# Mutations at the interface of a minibinder and an SH3b domain-containing protein

The target is an SH3b domain-containing protein from Pseudomonadota.

Target sequence: MSMKGYLGAGMVAALCWTGGAWAAPAKPVPYWASLTQEEARMRVGPSLDYPSNWVYRRRDLPVKVVQVLGLWRKVEDPSGTQGWMHVRLLSDTPTAIVTADIAPMRDSPSEDGRALFRAQKGVVGRLSSCGKGWCAFDVGGQKGFVRASDIWGATR

Starting binder sequence: DENALYFKESSGSGGTETYRLSFRGASEEELDRFERDLEELIRRFRDTSPEAARELENGLRNFRNARRNGIDLYNREMVIDVPRRR

Co-folded model of the target and the binder:
């Protein structure tokens, strides 16, 4: 912040770095992430010298980060495929994909809740909270509570 | 390769050519043929990059697994980066 030129004084020296450079350290592995772009290239190793094996075309697809090496993350996709992605392809936004054939999205986090929507296997959505086996799930603005066992992703 | 469900070539800048294969809408016969072609590709990498071949073998296993449930095949494209000659 601050500071204009007059502050070659001590305050500005302490605040040379912006908050953007001040990022919390990455979580210990494993941790959840999601694809931030429409296209995300996966490589068989942790550098540009390694060949690619997959290009993902699903924004918000959940992945599990299982290894960190510099700017590279070894991730696991919903089928168990592992490979390396550059960290810029990943977001901390919590997401999940439906793995059950049908996942009812309910108006309350309980089996007694009314099913507002039914999400088919393969539906991807964002998570806002999880607890007691239920997660608040948002699929394109359609919101409801889904059982954590019906999804794969940042259910923690 | 014309029996690939989707084949897209992009010019790499000097070092590689990239091929993409989409499985959306693929028949079981097309997936079987792709599986055989992928096994051949893995064999080629064993001589030049054993680590890459091992990762592609893992990818083949996961391709087979995802094929049964279908959800991952439609979220991604298989990519083959071929070094250019020279």
């Amino acid at each position: 912040m601050s500071m204009k030129g007059y502050l070659g004084a001590g305050m500005v020296a302490a605040l040379c770095w912006t908050g953007g450079a001040w990022a919390a350290p990455a979580k210990p592995v494993p941790y959840w992430a999601s694809l931030t772009q429409e296209e995300a290239r996966m490589r068989v190793g942790p550098s540009l010298d390694y060949p690619s094996n997959w290009v993902y075309r699903r924004r918000d697809l959940p992945v599990k980060v299982v290894q960190v090496l510099g700017l590279w993350r070894k991730v696991e996709d919903p089928s168990g495929t592992q490979g390396w992605m550059h960290v810029r392809l990943l977001s901390d936004t919590p997401t999940a994909i439906v793995t059950a054939d049908i996942a009812p999205m309910r108006d309350s986090p309980s089996e007694d809740g009314r099913a507002l929507f039914r999400a088919q296997k393969g539906v991807v959505g964002r998570l806002s909270s999880c607890g007691k086996g239920w997660c608040a799930f948002d699929v394109g603005g359609q919101k409801g509570f889904v059982r954590a066992s019906d999804i794969w992703g940042a259910t923690r | 390769d014309e029996n690939a469900l989707y084949f897209k070539e992009s010019s790499g800048s000097g070092g590689t050519e990239t091929y993409r294969l989409s499985f959306r809408g693929a028949s079981e016969e097309e997936l079987d043929r792709f599986e055989r072609d992928l096994e051949e590709l893995i064999r080629r990498f064993r001589d030049t990059s054993p680590e890459a071949a091992r990762e592609l073998e893992n990818g083949l296993r996961n391709f087979r697994n995802a094929r049964r449930n279908g959800i991952d095949l439609y979220n991604r494209e298989m990519v083959i980066d071929v070094p250019r000659r020279r």

All structures and outcomes described here are computed predictions rather than measurements, and real binding may differ.

## The binder's strands and second helix

The first variant changes binder Arg20 to Gly and Phe23 to Tyr. Arg20, on strand 2, forms a salt bridge with target Glu39 and rests against target Val55, close to the target's like-charged Arg41 and Arg57. Phe23, in a loop, has no stable contact. Predicted binding, given these mutations, drops, and the starting design is kept. The variant cannot be placed reliably on the target. Glycine may both forfeit the salt bridge and loosen the strand, although neither mutation is tested alone.

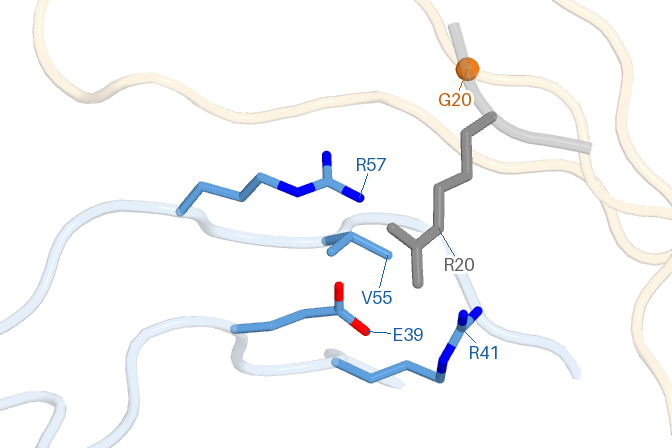
Binder Arg20 to Gly, with the old side chain in gray, the new residue in orange, and target Glu39, Arg41, Val55 and Arg57 in blue. Here and below, any dashes link polar atoms that lie close in one sampled model; the text goes by what most predictions agree on, which may be fewer bonds.

Binder Asp72 to Glu is paired with Glu77 to Ala. Asp72, in the loop before strand 3, touches target Pro78 and hydrogen-bonds to target Ser79. Glu77, on strand 3, pairs its backbone with target Val55 and forms a salt bridge with target Arg57. This variant is predicted to lose affinity. Its position is uncertain, and either the longer loop side chain or the missing charge pair could be responsible.

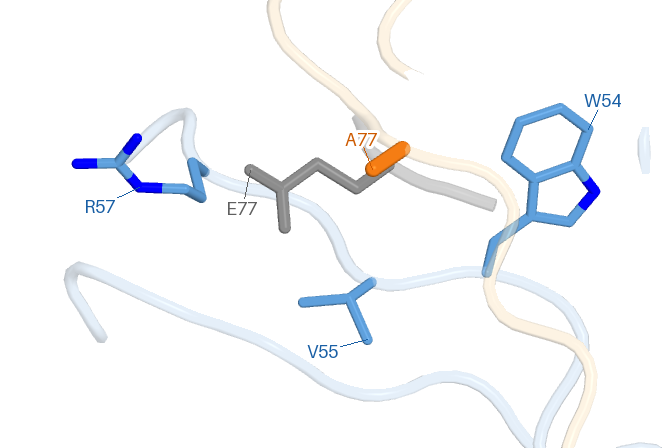
Binder Glu77 to Ala, with target Trp54, Val55 and Arg57.

Binder Ile80 to Ala shortens a strand 3 residue that has no persistent target contact. When it is introduced into the starting design, modelled binding declines. No clear binding mode emerges, and the contacts do not explain the loss. Isoleucine may help support the strand itself.

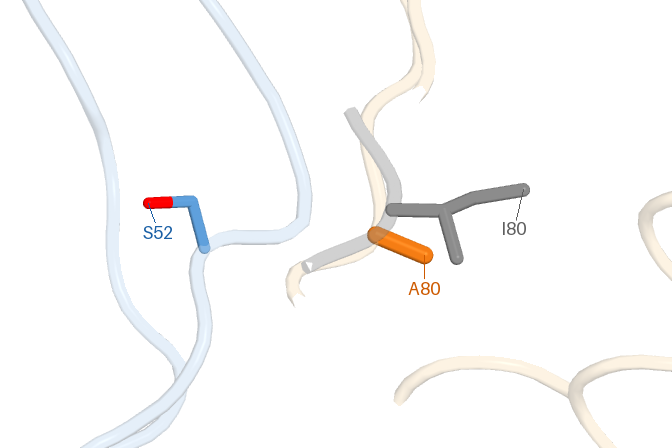
Binder Ile80 to Ala, with target Ser52.

Binder Glu55 to Gly accompanies Met78 to Lys. Glu55, on helix 2, makes no stable contact, while Met78, on strand 3, lies against target Trp54. Following these mutations, the complex shows impaired binding in the prediction. Its geometry is unresolved. A charge may suit the tryptophan surface less well than methionine does, and glycine may also weaken the helix.

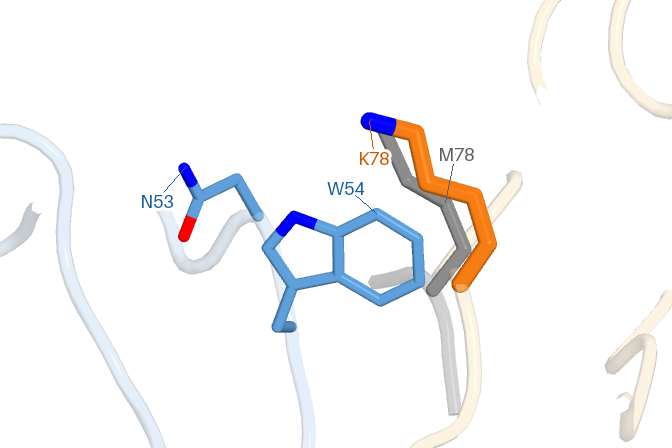
Binder Met78 to Lys, with target Asn53 and Trp54.

Binder Gly59 to Phe adds an aromatic ring at a helix 2 position without a lasting target contact. Computed binding drops with this mutation. The variant has no dependable placement, so contacts offer no explanation, though the site may lack room for a ring.

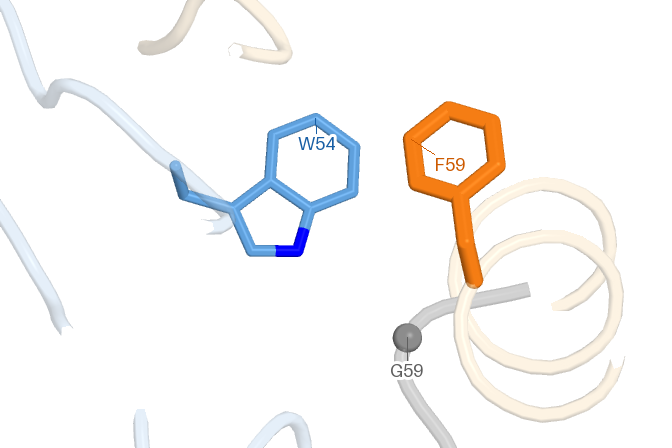
Binder Gly59 to Phe, with target Trp54.

## Strand 3 and the loop before it

Binder Arg76 to Asn alters the start of strand 3. The arginine lies against the target's Trp54 and Tyr56, hydrogen-bonds to its Tyr56, Ser79 and Thr81, and forms a salt bridge with its Asp77. The variant is expected to lose affinity. It finds no well-defined position, plausibly because a short, neutral side chain cannot span the aromatic surface and pair with the acid.

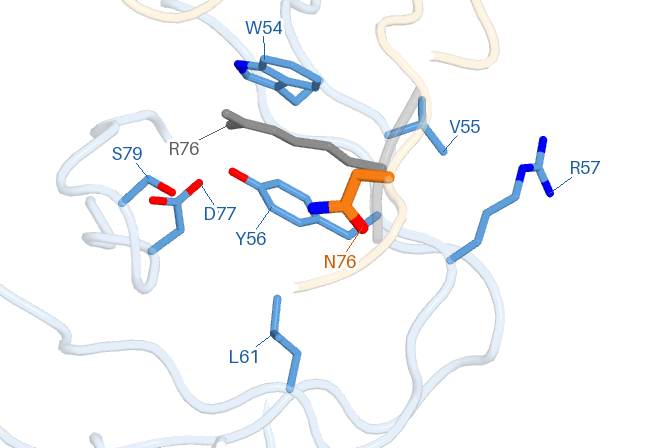
Binder Arg76 to Asn, with target Trp54, Tyr56, Asp77 and Ser79.

Binder Asp72 to Asn is combined with Val79 to Ser. Besides its loop contacts, Asp72 sits near the like-charged target Asp77. Val79, on strand 3, rests on target Ser52, Asn53 and Trp54 and pairs its backbone with that asparagine. When both mutations enter the starting design, predicted binding declines. The arrangement is uncertain. Any relief of charge repulsion may be outweighed by losing valine's nonpolar bulk and preference for strands.

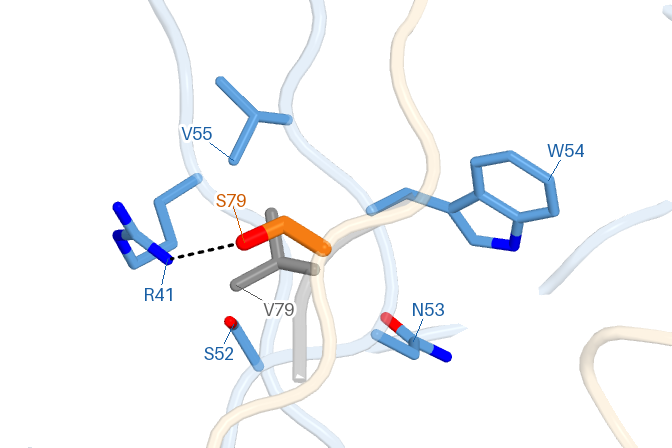
Binder Val79 to Ser, with target Ser52, Asn53 and Trp54.

Binder Thr18 to Asp comes with Glu77 to Tyr. Thr18, on strand 2, has no stable contact, whereas Glu77 engages target Val55 and Arg57. Following these mutations, the modelled complex shows impaired binding. No reliable contacts can be assigned. The lost charge pair with target Arg57 is one possible cause, and aspartate's poor fit to strands is another.

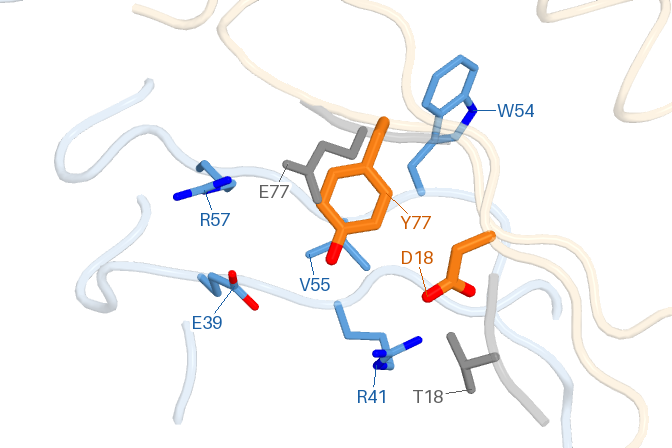
Binder Glu77 to Tyr and Thr18 to Asp, with target Glu39, Arg41, Val55 and Arg57.

Binder Arg76 to Ala trims the side chain that reaches target Trp54, Tyr56 and Asp77 to a methyl group. Expected binding, given this mutation, drops. The binder's placement is unclear. As with asparagine, the result suggests that arginine's reach and charged tip matter here.

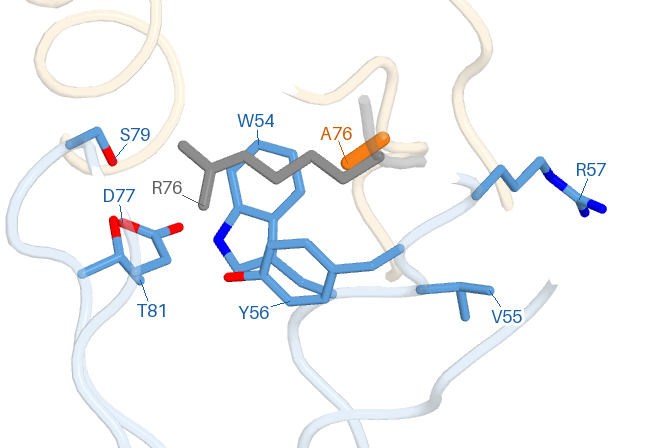
Binder Arg76 to Ala, with target Trp54, Tyr56, Asp77 and Thr81.

Binder Ile71 to Leu and Asn75 to His both fall in the loop. Ile71 touches target Lys121 and Gly122. Asn75 pairs its backbone with the target's Arg57, hydrogen-bonds to its Arg58 and leans on its Arg58 and Leu61. This variant gains predicted affinity and becomes the best design so far, with both mutations carried forward.

The binder shifts on the target. Its His75 keeps the backbone pairing and still touches target Arg58, while its Leu71 has no persistent contact. Binder Asn62 gains a hydrogen bond to target Trp54, and binder Leu73 and Tyr74 meet target Lys121 and Pro78, respectively. Binder Asp72 loses a hydrogen bond and packing with target Ser79 but is no longer close to target Asp77. The benefit may come from this wider rearrangement and cannot be assigned to either mutation.

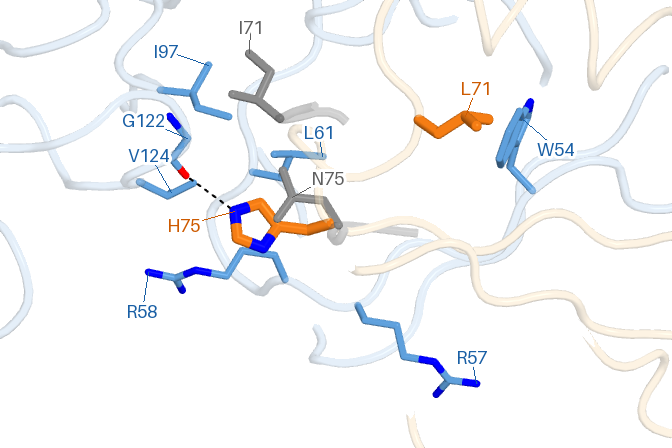
Binder Asn75 to His and Ile71 to Leu, with target Arg57, Arg58, Leu61 and Gly122.

## The surface around target Trp54

Binder Met78 to Phe puts a ring where methionine meets target Trp54. When it is introduced into the best design so far, computed binding declines sharply. No trustworthy arrangement results. A rigid ring may fail to fit where flexible methionine can adapt.

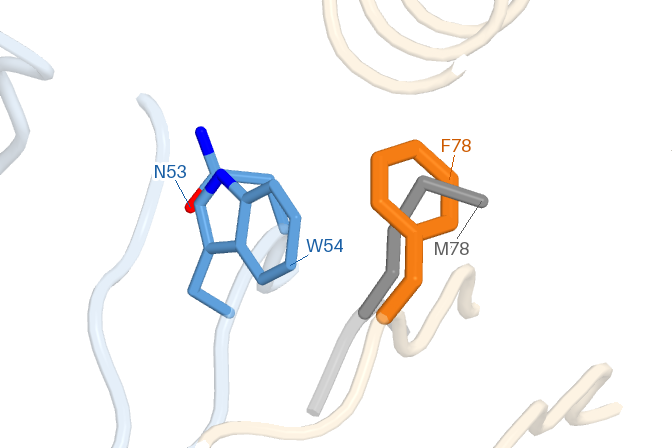
Binder Met78 to Phe, with target Asn53 and Trp54.

Binder Met78 to Lys, now on its own, places a flexible but charged side chain at the same contact with target Trp54. Following this mutation, the complex is predicted to show greatly impaired binding. Its geometry is undefined. Flexibility alone seems insufficient, and the site probably needs nonpolar character too.

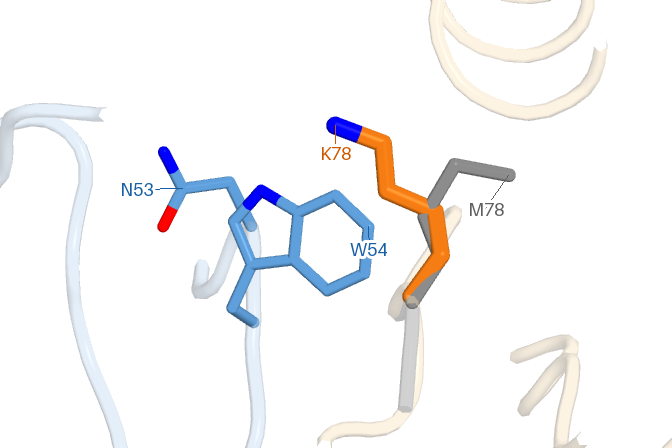
Binder Met78 to Lys, with target Asn53 and Trp54.

Binder Glu55 to Ala is paired with Arg76 to Glu. Glu55 now grazes target Pro51, and Arg76 retains its aromatic contacts and its salt bridge with target Asp77. Modelled binding, given this pair, drops steeply. The binder cannot be positioned with confidence. Reversing the charge beside a target acid is a likely cause, although the helix mutation may contribute.

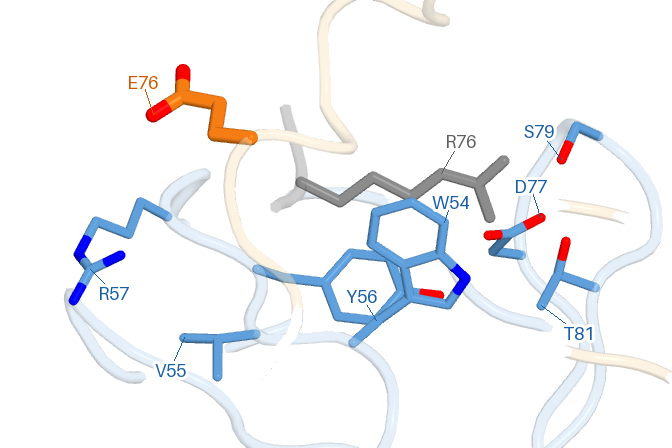
Binder Arg76 to Glu, with target Trp54, Tyr56, Asp77 and Thr81.

Binder Arg76 to Phe and Asp81 to His both alter strand 3. Arg76 spans the target's Trp54, Tyr56 and Asp77, while Asp81 touches the target's Pro51 and hydrogen-bonds to the backbone of its Ser52. The variant loses much of its predicted affinity. Its contacts are uncertain. Phenylalanine might cover aromatic surface but cannot supply arginine's polar bonds, and replacing the aspartate may add to the cost.

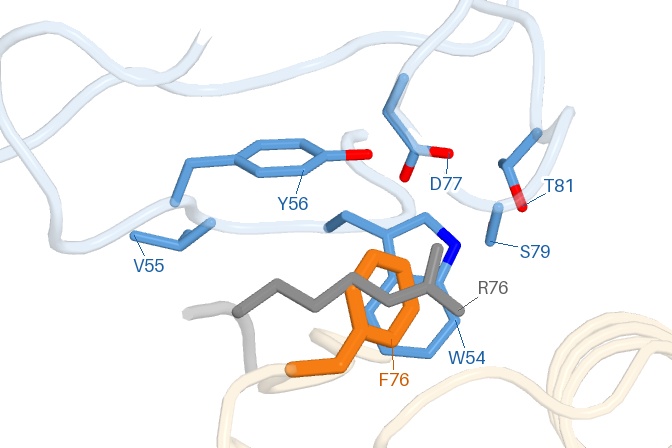
Binder Arg76 to Phe, with the variant laid onto the earlier design's pose beside target Trp54, Tyr56 and Asp77.

Binder Asn62 to Asp adds a negative charge on helix 2 with little change in shape. Asn62 hydrogen-bonds to the backbone of target Asn53 and both touches and hydrogen-bonds to target Trp54. When this mutation enters the best design so far, predicted binding improves greatly, and Asp62 is carried forward with Leu71 and His75.

Asp62 keeps both interactions with target Trp54 and now touches target Thr81, without the bond to target Asn53. Elsewhere, binder Glu9 gains a salt bridge with target Arg41, binder Asn69 hydrogen-bonds to target Ser79, and binder Leu71 meets target Pro78. Binder Ala66, Leu73 and Tyr74 release target Trp54, Lys121 and Pro78, respectively. A carboxylate may accept a stronger hydrogen bond from the indole NH than an amide does, helping to seat the helix.

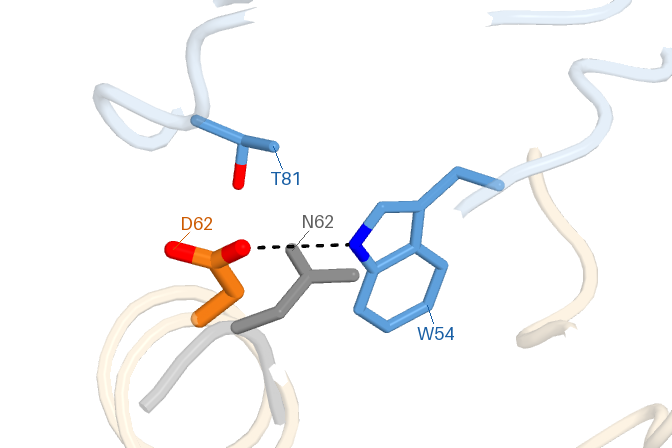
Binder Asn62 to Asp, with the old binder laid onto the new pose beside target Trp54 and Thr81.

Binder Met78 to Phe recurs in the Asp62 background, where methionine still lies against target Trp54. Following this mutation, the complex shows severely impaired binding in the model. The ring does contact the tryptophan, but the binder shifts. Its Leu73 and Tyr74 gain contacts, while its Glu9 loses the salt bridge with target Arg41 and its Arg20 parts from target Glu39 and Val55. Accommodating the ring appears to pull strands 1 and 2 away from their partners.

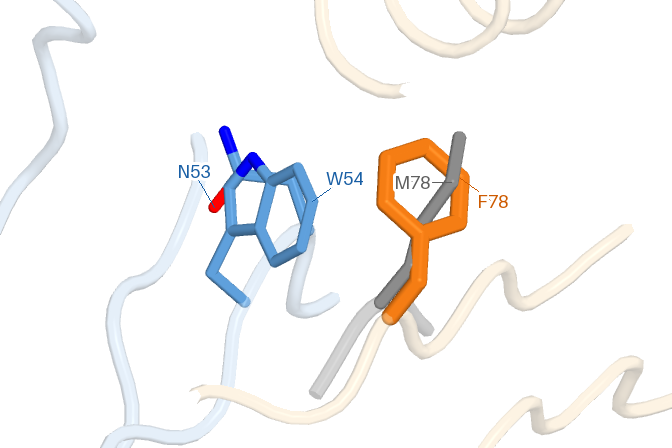
Binder Met78 to Phe, with target Asn53 and Trp54.

Binder Glu77 to Lys is combined with Met78 to Tyr. Glu77 pairs its backbone with target Val55 and rests against target Arg57, and Met78 touches target Trp54. Computed binding, given these mutations, drops sharply, and neither is kept. No dependable binding mode remains. Lysine may repel target Arg57, and tyrosine may fit as poorly as phenylalanine, but the effects cannot be separated.

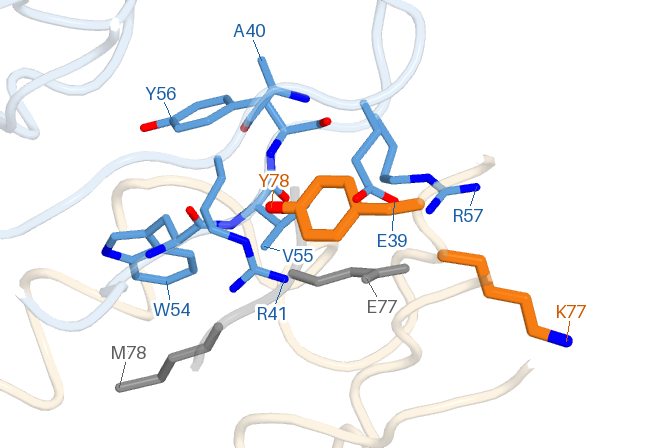
Binder Glu77 to Lys and Met78 to Tyr, with the variant laid onto the earlier design's pose beside target Trp54, Val55 and Arg57.

## The whole interface

The best design overall carries Asn62 to Asp, Ile71 to Leu and Asn75 to His. Its interface is modelled with confidence, and its predicted binding is far better than that of the start.

Final binder sequence: DENALYFKESSGSGGTETYRLSFRGASEEELDRFERDLEELIRRFRDTSPEAARELENGLRDFRNARRNGLDLYHREMVIDVPRRR

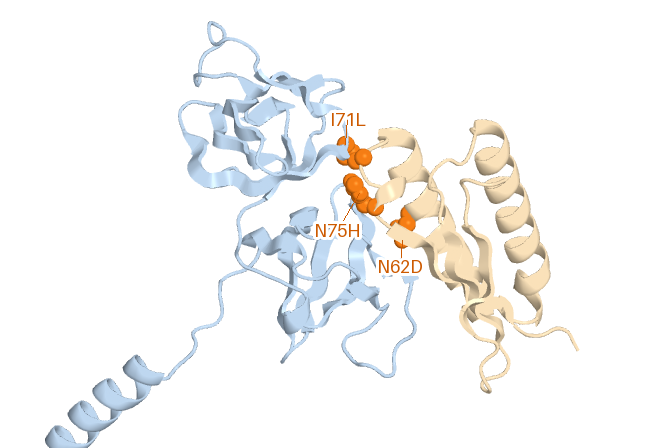
The final complex, with the target in pale blue, the binder in pale orange and the side chains that differ from the start as orange spheres.

The predictions favor a binder whose backbone at positions 75, 77 and 79 pairs with target Arg57, Val55 and Asn53, and whose side chains surround target Trp54. Single mutations give the clearest preferences on the binder: a short, acidic hydrogen-bond acceptor at 62, a flexible nonpolar methionine at 78, and an arginine at 76 that crosses the aromatic surface to reach target Asp77. Binder Leu71 and His75 are favored as a pair. Support for keeping binder Arg20, Asp72, Glu77 and Val79 comes from combined mutations and is less certain, while the role of binder Glu9 rests on its modelled salt bridge alone.

The predictions disfavor shortening binder Arg76 and placing a ring or a positive charge at position 78. They also disfavor adding bulk at binder Gly59 or trimming binder Ile80, even though neither has a stable target contact.